# Mutating a minibinder against a DUF86 domain-containing protein

The target was a DUF86 domain-containing protein from a candidate division WOR-3 bacterium.

Target sequence: MDVAGFKEVYETMQKNIEEIKTVAEKLNKYSPEDQIKLCEKIKYLFYGLAKTLVDIGNKIIVENDYRQPLNNADVFISLAEHEIINSNLIPGIKKAVLVIPKVMQSNSQEVIAIIKESMESICKCLDSFAVYYDLKEKGI

Starting binder sequence: SESEAEKEKKIEEAKKEIADILMELFNNGDERQSKKLDAILAKHFDKLGDALDDVEKRLEILKEFKDEFKALMKKIKEEEEKEEKQ

The predicted pose of the binder on its target:
């Protein structure tokens, strides 16, 4: 994937991250009807964030001819082995990916909890990809 | 009523079954199948949001959702079998 293609994906993900944060912060203030609708929307957006990280990770693995991952969590282990992401992100990213099936079962309170537990790891992983594609300066 | 309690149990069972299928599809889809998965998810999350607390509509949507996921999973397995023979 070239830098221009990644930039478009990156900007879309940043928009979605901000929408999820805004909705999650205010969800309990909406009507019960709106809470149901917004809850389903942020489930879809959260799934899309996790899937997009896996998709980007697989593209990096293919581009560099790294070991084929065993599953989606293993994508991130491979990336950490090759210093694309910091290995300290692995626990949080694995948790975010493993929670995807549970999202379908989640009520609004559970969705908010999942987001609070996962969003920092998602954001840091996305920033690591932005550094890899030369879109951002390496942060310390 | 017990009818409402039984329906809610069926909803939870359907969600659990769908979650298992979704994890398999999430792990095993290629990019082409992944786009089909996205389209199915977008449609059914939207329908579930519009159904609100209507238990009958939610059950119908979850059944349709499960059927579409199973059909997609079948397609993936068929393609994997062809690739293994090549």
């Amino acid at each position: 994937m070239d830098v221009a293609g990644f930039k478009e994906v990156y900007e879309t993900m940043q928009k979605n991250i901000e929408e999820i944060k805004t909705v999650a912060e205010k969800l309990n203030k909406y009507s019960p009807e709106d809470q149901i609708k917004l809850c389903e929307k942020i489930k879809y957006l959260f799934y899309g964030l996790a899937k997009t990280l896996v998709d980007i990770g697989n593209k990096i693995i293919v581009e560099n001819d790294y070991r084929q991952p065993l599953n989606n969590a293993d994508v991130f282990i491979s990336l950490a082995e090759h210093e694309i992401i910091n290995s300290n992100l692995i626990p949080g990213i694995k948790k975010a990916v493993l929670v995807i099936p549970k999202v379908m079962q989640s009520n609004s309170q559970e969705v908010i909890a999942i987001i609070k537990e996962s969003m920092e790891s998602i954001c840091k992983c996305l920033d690591s990809f932005a550094v890899y594609y030369d879109l951002k300066e390496k942060g310390i | 009523s017990e009818s409402e309690a039984e329906k809610e149990k069926k909803i939870e069972e359907a969600k659990k079954e769908i979650a298992d299928i979704l994890m398999e599809l999430f792990n095993n889809g290629d990019e082409r199948q992944s786009k089909k998965l996205d389209a199915i998810l977008a449609k059914h999350f939207d329908k579930l949001g519009d159904a609100l607390d209507d238990v009958e509509k939610r059950l119908e949507i979850l059944k349709e959702f499960k059927d579409e996921f199973k059909a997609l999973m079948k397609k993936i397995k068929e393609e994997e079998e062809k690739e293994e023979k090549q």

All complexes described here were modelled, so both the structures and the binding outcomes are predictions rather than measurements.

## Step 1. Leu41 to Ile

Mutating Leu41 to Ile in the binder's second helix left predicted binding essentially unchanged, and the starting design remained the running best. Leucine had rested against target Tyr44 and Tyr47, whereas isoleucine, which branches closer to the backbone, reached only Tyr44. The binder also shifted: its Leu22 gained contacts with both tyrosines and its Met23 met target Ile100, while other contacts were lost, including that of binder Ala19 with target Pro101. The gains and losses may have roughly cancelled.

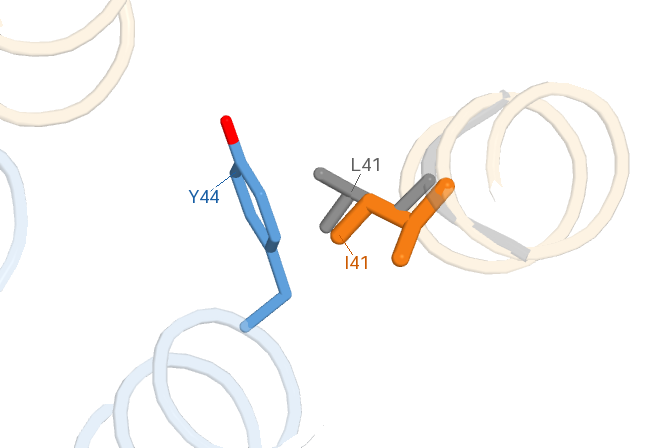
Leu41 to Ile beside target Tyr44, with the old binder laid onto the new pose, the old side chain gray, the new one orange and the target blue. Only one of the repeated predictions is pictured each time, with dashes for its possible hydrogen bonds; only those that persist from model to model count as bonds in the text.

## Step 2. Ile18 to Asn

Ile18 to Asn, in the first helix, improved predicted binding and became part of the running best. The isoleucine had only grazed target Met104, and the asparagine made no lasting contact with the target. A hydrophobic side chain was evidently unnecessary here, but the contacts did not explain why a polar one did better.

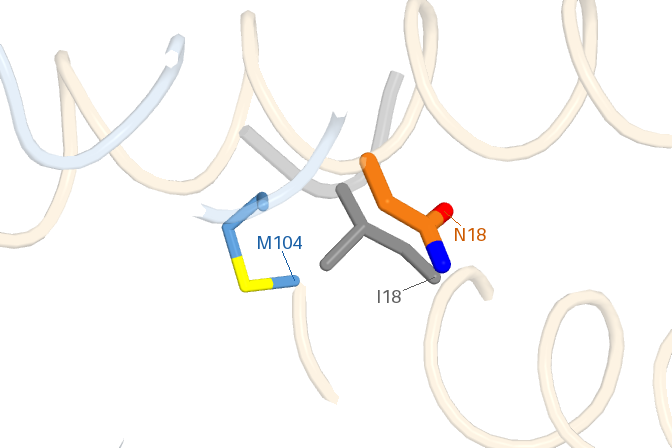
Ile18 to Asn, shown with target Met104.

## Step 3. Ala42 to Phe and Gly49 to Gln

Together, Ala42 to Phe and Gly49 to Gln in the second helix scored far below the running best and were discarded. Binder Ala42 had sat against target Tyr44, and Gly49 had lightly touched target Lys37 and Glu40. The variant could not be placed reliably on the target. Both mutations added bulk where the chains came close, so crowding was plausible, although their effects could not be separated.

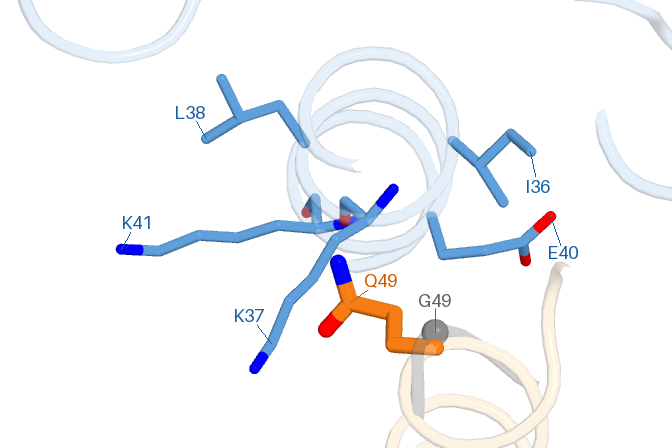
Gly49 to Gln near target Ile36, Lys37, Glu40 and Lys41, with the variant laid onto the earlier pose.

## Step 4. Leu48 to Arg

Predicted binding was reduced by Leu48 to Arg in the second helix, so leucine stayed. It had packed against target Glu40, which might seem to invite a salt bridge from arginine, yet the variant had no dependable binding mode. Glutamate also offers nonpolar carbons along its side chain, and leucine may have covered these better than a long, charged replacement could.

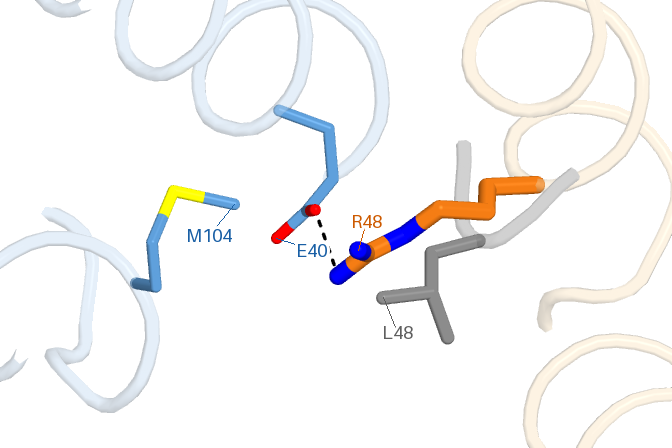
Leu48 to Arg, shown with target Glu40 and Met104.

## Step 5. Ala42 to Ile

Ala42 to Ile scored below the running best and was dropped. Alanine had offered its methyl group to target Tyr44, but with isoleucine the binder's placement became uncertain. A side chain that branches at its beta carbon has few comfortable orientations in a helix, and perhaps none suited the tyrosine ring.

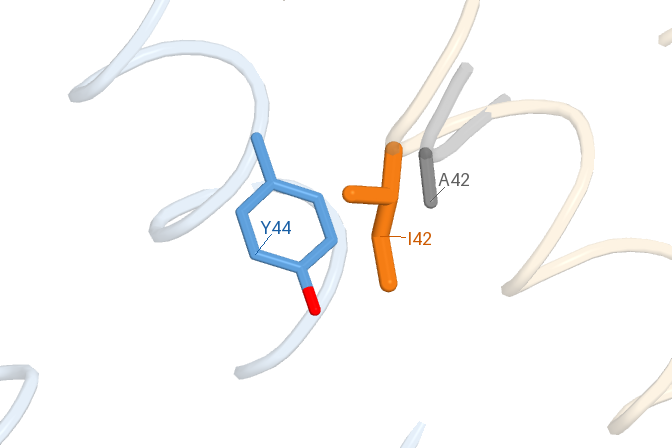
Ala42 to Ile beside target Tyr44.

## Step 6. Ala19 to Ser and Leu52 to Gly

With Ala19 to Ser in the first helix and Leu52 to Gly in a loop, predicted binding was about unchanged, and the running best stood. Serine, only a little larger than alanine, kept the contacts with target Pro101 and Gln105. Glycine gave up the leucine's packing against target Glu33 and merely brushed target Ile36. Either both mutations mattered little or their effects offset each other.

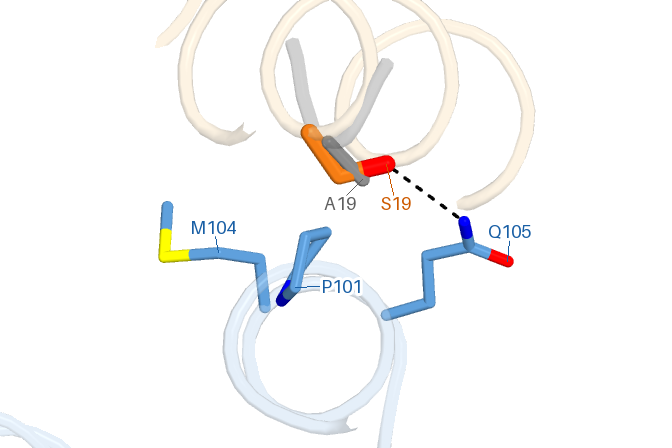
Ala19 to Ser among target Pro101, Met104 and Gln105.

## Step 7. Asn27 to Thr and Ser34 to Gly

Combining Asn27 to Thr in the first helix with Ser34 to Gly in the second reduced predicted binding, and neither was kept. The original residues had made glancing contact with target Asn72 and Lys51, respectively, and the variant gave no trustworthy complex. Threonine's shorter reach, the loss of serine's hydroxyl or glycine's tendency to loosen a helix could each have contributed.

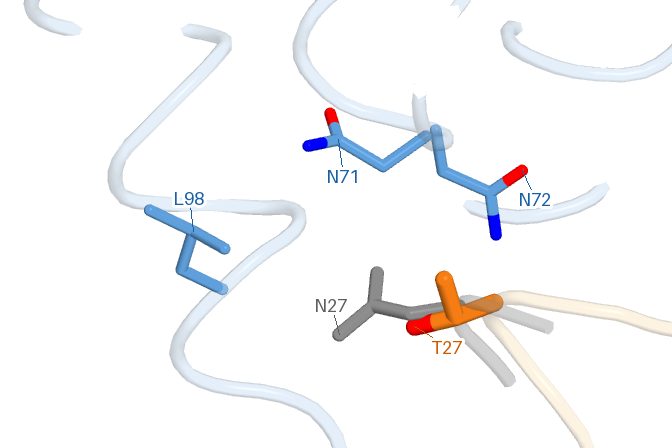
Asn27 to Thr, shown with target Asn71, Asn72 and Leu98.

## Step 8. Lys15 to Tyr

Lys15 to Tyr, in the first helix, greatly reduced predicted binding and was rejected. Lysine had lain against target Gln105, while the tyrosine variant found no well-defined position on the target. A slender, flexible chain may have fitted this polar spot more easily than a broad, rigid ring.

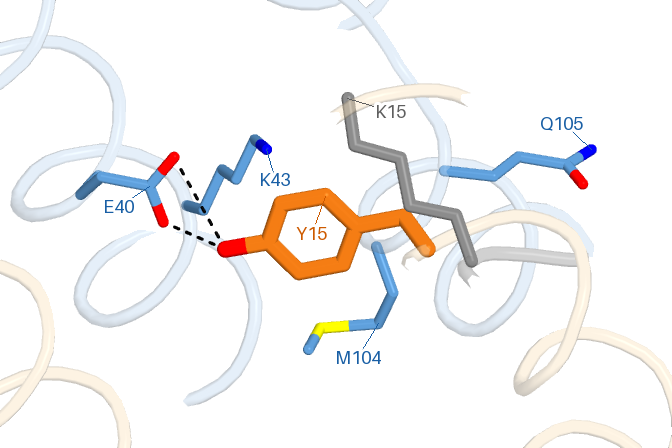
Lys15 to Tyr, shown with target Glu40, Lys43, Met104 and Gln105.

## Step 9. Phe26 to Gln

The variant carrying Phe26 to Gln in the first helix scored far below the running best, so phenylalanine was retained. Its ring had nestled among target Tyr47, Lys51 and Val97, and the residue also made a backbone hydrogen bond with target Asn72. With glutamine, no reliable arrangement emerged. An aromatic ring, a lysine's carbon chain and a valine make a largely nonpolar pocket, which a polar amide probably filled poorly.

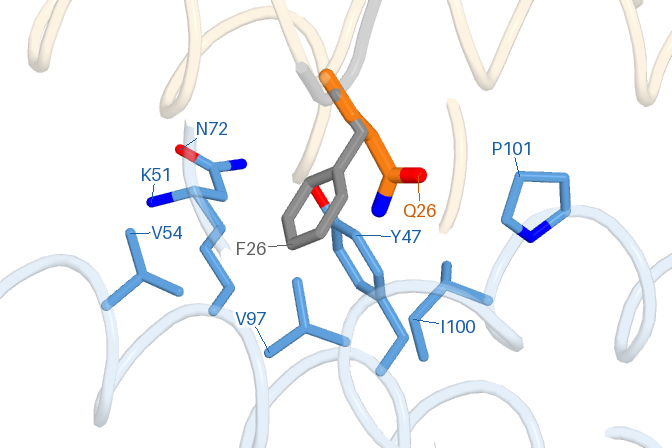
Phe26 to Gln among target residues including Tyr47, Lys51, Asn72 and Val97.

## Step 10. Ser34 to Val

Changing Ser34 to Val reduced predicted binding, and the running best kept its serine. Serine had scarcely reached target Lys51, whereas valine packed against it, so closer contact did not mean a better design. Valine may have put nonpolar bulk too near the lysine's charged tip, which favors water or polar partners.

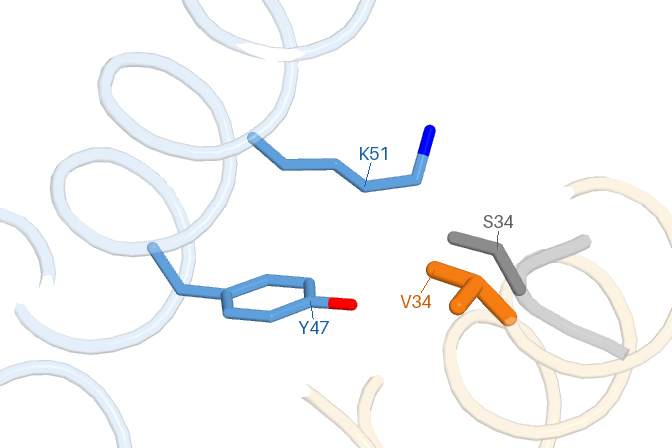
Ser34 to Val near target Tyr47 and Lys51.

## Step 11. Gly49 to Asp

Predicted binding was sharply reduced by Gly49 to Asp, which was not carried forward. Glycine had been just within reach of target Lys37 and Glu40, and the aspartate variant could not be positioned with confidence. Repulsion from Glu40 was one possible cause. Lack of room was another, and would also fit the result with neutral glutamine in step 3, although that mutation was not tested alone.

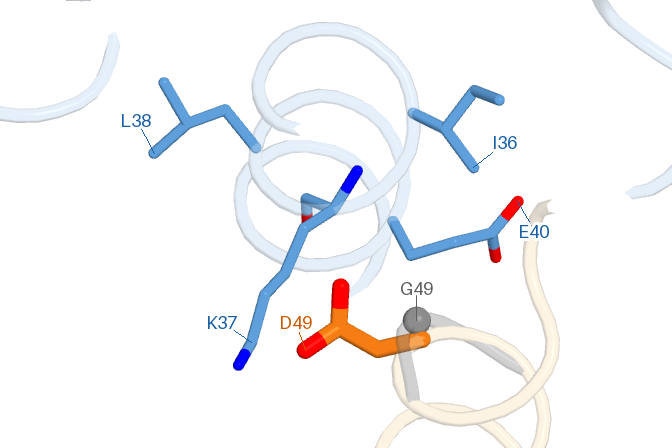
Gly49 to Asp near target Ile36, Lys37, Leu38 and Glu40, with the variant laid onto the earlier pose.

## Step 12. Ala42 to Lys

Ala42 to Lys scored above the running best and was carried forward alongside Asn18. Like alanine, lysine packed against target Tyr44, so no new partner accounted for the gain. Lysine is unbranched and comfortable in a helix, and it can lay its carbon chain along a ring while leaving its charge in water. That could explain why it helped where isoleucine had not.

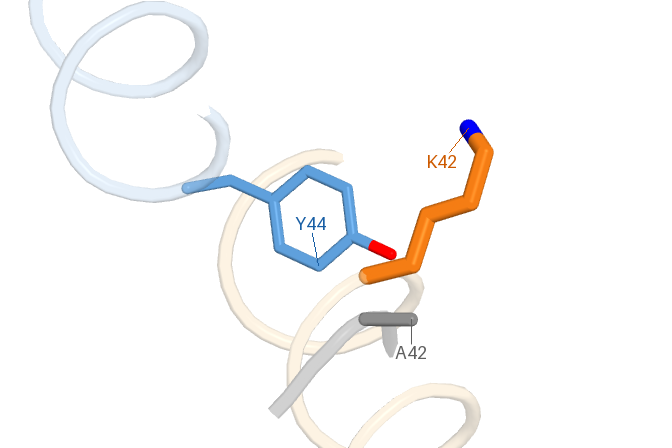
Ala42 to Lys beside target Tyr44.

## Step 13. Phe45 to Val and Gly49 to Leu

The second-helix pair Phe45 to Val and Gly49 to Leu reduced predicted binding and was set aside. Phenylalanine had spanned target Glu40, Lys43, Tyr44 and Met104. Valine instead touched target Lys41 and Tyr44, and the new leucine met target Lys37 and Lys41. The binder moved, gaining contacts through its Leu22 and Phe26 but losing those of Lys15 with target Gln105 and Ala19 with target Pro101, as well as the hydrogen bond from its Asp38 to target Tyr47. The missing ring, the added bulk at position 49 or both could have been responsible.

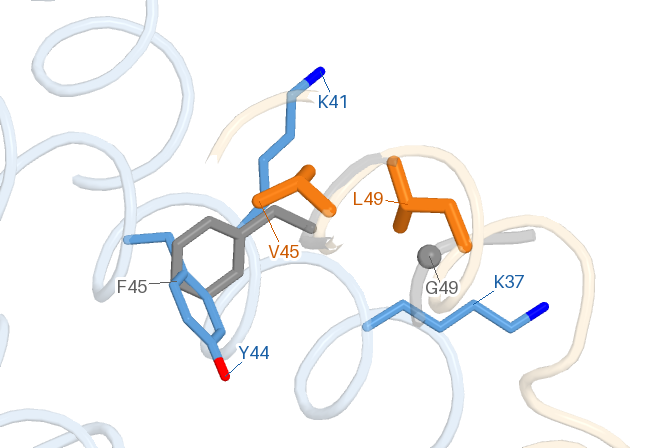
Phe45 to Val and Gly49 to Leu near target Lys37, Lys41 and Tyr44, with the old binder laid onto the new pose.

## Step 14. Leu41 to Phe

With Leu41 to Phe, the design scored below the running best, and leucine was kept. Both side chains lay against target Tyr44 and Tyr47, and binder Phe26 even gained packing against target Asn72, so the contacts alone did not explain the loss. The space by the two tyrosines may have suited an aliphatic residue such as leucine or isoleucine better than another ring.

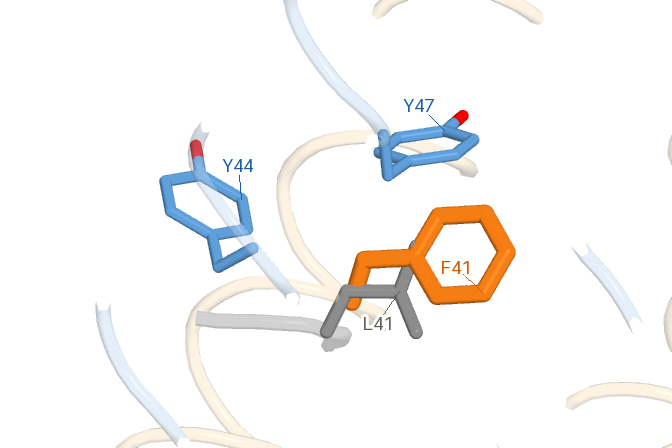
Leu41 to Phe beside target Tyr44 and Tyr47.

## Step 15. Leu22 to Ala

Predicted binding was improved by Leu22 to Ala in the first helix, giving a new running best. Alanine still touched target Met104, as leucine had. Elsewhere, binder Phe26 gained packing against target Asn72 and binder Phe69 reached Met104, while the salt bridge from binder Glu31 to target Lys59 disappeared. The smaller side chain may have let neighbouring residues settle more closely onto the target.

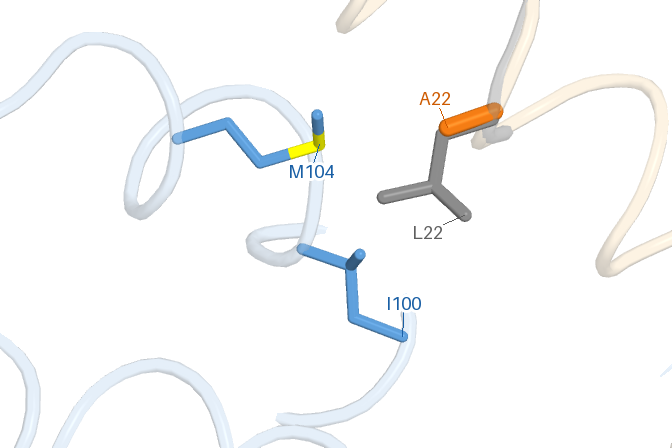
Leu22 to Ala near target Ile100 and Met104.

## Step 16. His44 to Ser and Leu52 to Gly

His44 to Ser in the second helix, together with Leu52 to Gly in the loop, improved predicted binding, and both joined the running best. Histidine had skimmed target Met104, while serine had no steady partner. Leucine had rested on target Glu33 and Lys37, while glycine only grazed target Ile36. Binder Phe69 also lost its contact with Met104. These losses offered no clear reason for the gain, and since Gly52 had also appeared in the neutral pair of step 6, neither mutation could be credited alone.

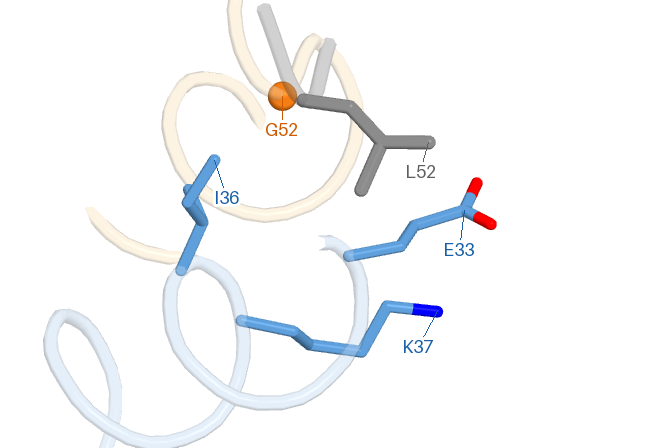
Leu52 to Gly near target Glu33, Ile36 and Lys37.

## Step 17. Ala19 to Ser and Glu81 to Ala

Paired with Glu81 to Ala in the third helix, Ala19 to Ser scored far below the running best, and both were dropped. Serine preserved the packing against target Pro101, Met104 and Gln105 and added a hydrogen bond to Gln105, while binder position 81 had no stable target contact in either form. The contacts therefore left the loss unexplained. Serine had been tolerated in the pair of step 6, so the altered background or an effect of Ala81 within the binder may have mattered.

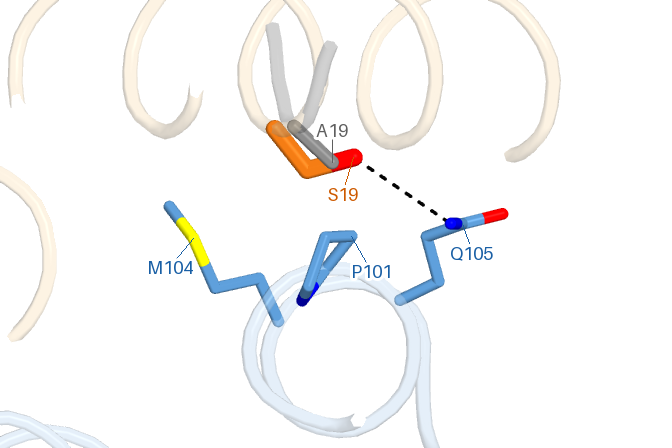
Ala19 to Ser, shown with target Pro101, Met104 and Gln105.

## Step 18. Glu79 to Ser

Glu79 to Ser, in the third helix, reduced predicted binding and was not adopted. Neither side chain made sustained contact with the target, so the effect was presumably indirect. Serine favors helices less than glutamate does and carries no charge, and either difference might have unsettled the binder.

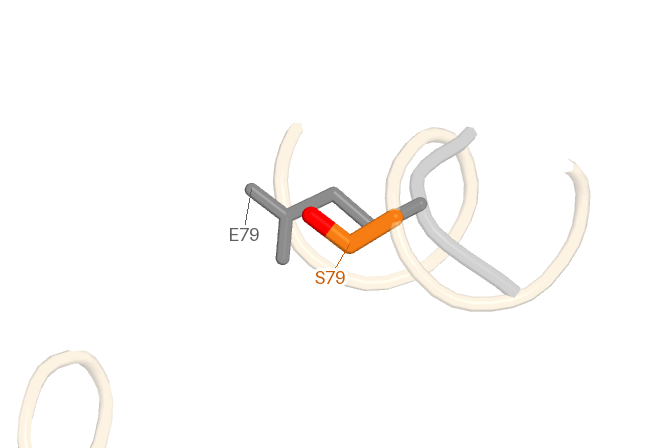
Glu79 to Ser, with no target residue close enough to be drawn.

## What this target wants from a binder

The overall best was the design from step 16, which carried Ile18 to Asn, Leu22 to Ala, Ala42 to Lys, His44 to Ser and Leu52 to Gly. It scored far above the starting design, and its interface was predicted with confidence.

Final binder sequence: SESEAEKEKKIEEAKKENADIAMELFNNGDERQSKKLDAILKKSFDKLGDAGDDVEKRLEILKEFKDEFKALMKKIKEEEEKEEKQ

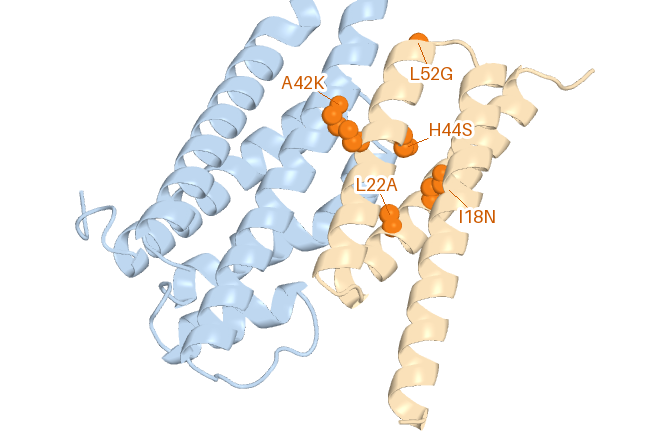
The whole final complex, with the target pale blue, the binder pale orange and the side chains that differ from the start as orange spheres.

The predictions favored a nonpolar interface carried by the binder's first two helices. Binder Phe26 filled the pocket formed by target Tyr47, Lys51, Asn72, Val97 and Ile100. Binder Phe45 spanned target Glu40, Lys43, Tyr44 and Met104, although its ring was only ever replaced as part of a pair. Position 41 called for a medium aliphatic side chain against the two target tyrosines, and small alanines at 19 and 22 fitted against target Met104.

Around this core, the predictions favored flexible or polar residues: binder Lys15 on target Gln105, Lys42 on target Tyr44 and serine at 34. In the final model, binder Asp38 and Asp50 formed salt bridges with target Lys51 and Lys37, respectively, and binder Asn27 hydrogen-bonded to target Asn72, though none of these three was mutated alone. Leucine at 48 and glycine at 49 were preferred near target Glu40.

The predictions disfavored glutamine at binder position 26, aromatic rings at 15 and 41, beta-branched residues at 34 and 42, arginine at 48, aspartate at 49 and, away from the interface, serine at 79. An added contact did not by itself improve predicted binding, and several gains came with smaller or more polar side chains around an intact pair of phenylalanines.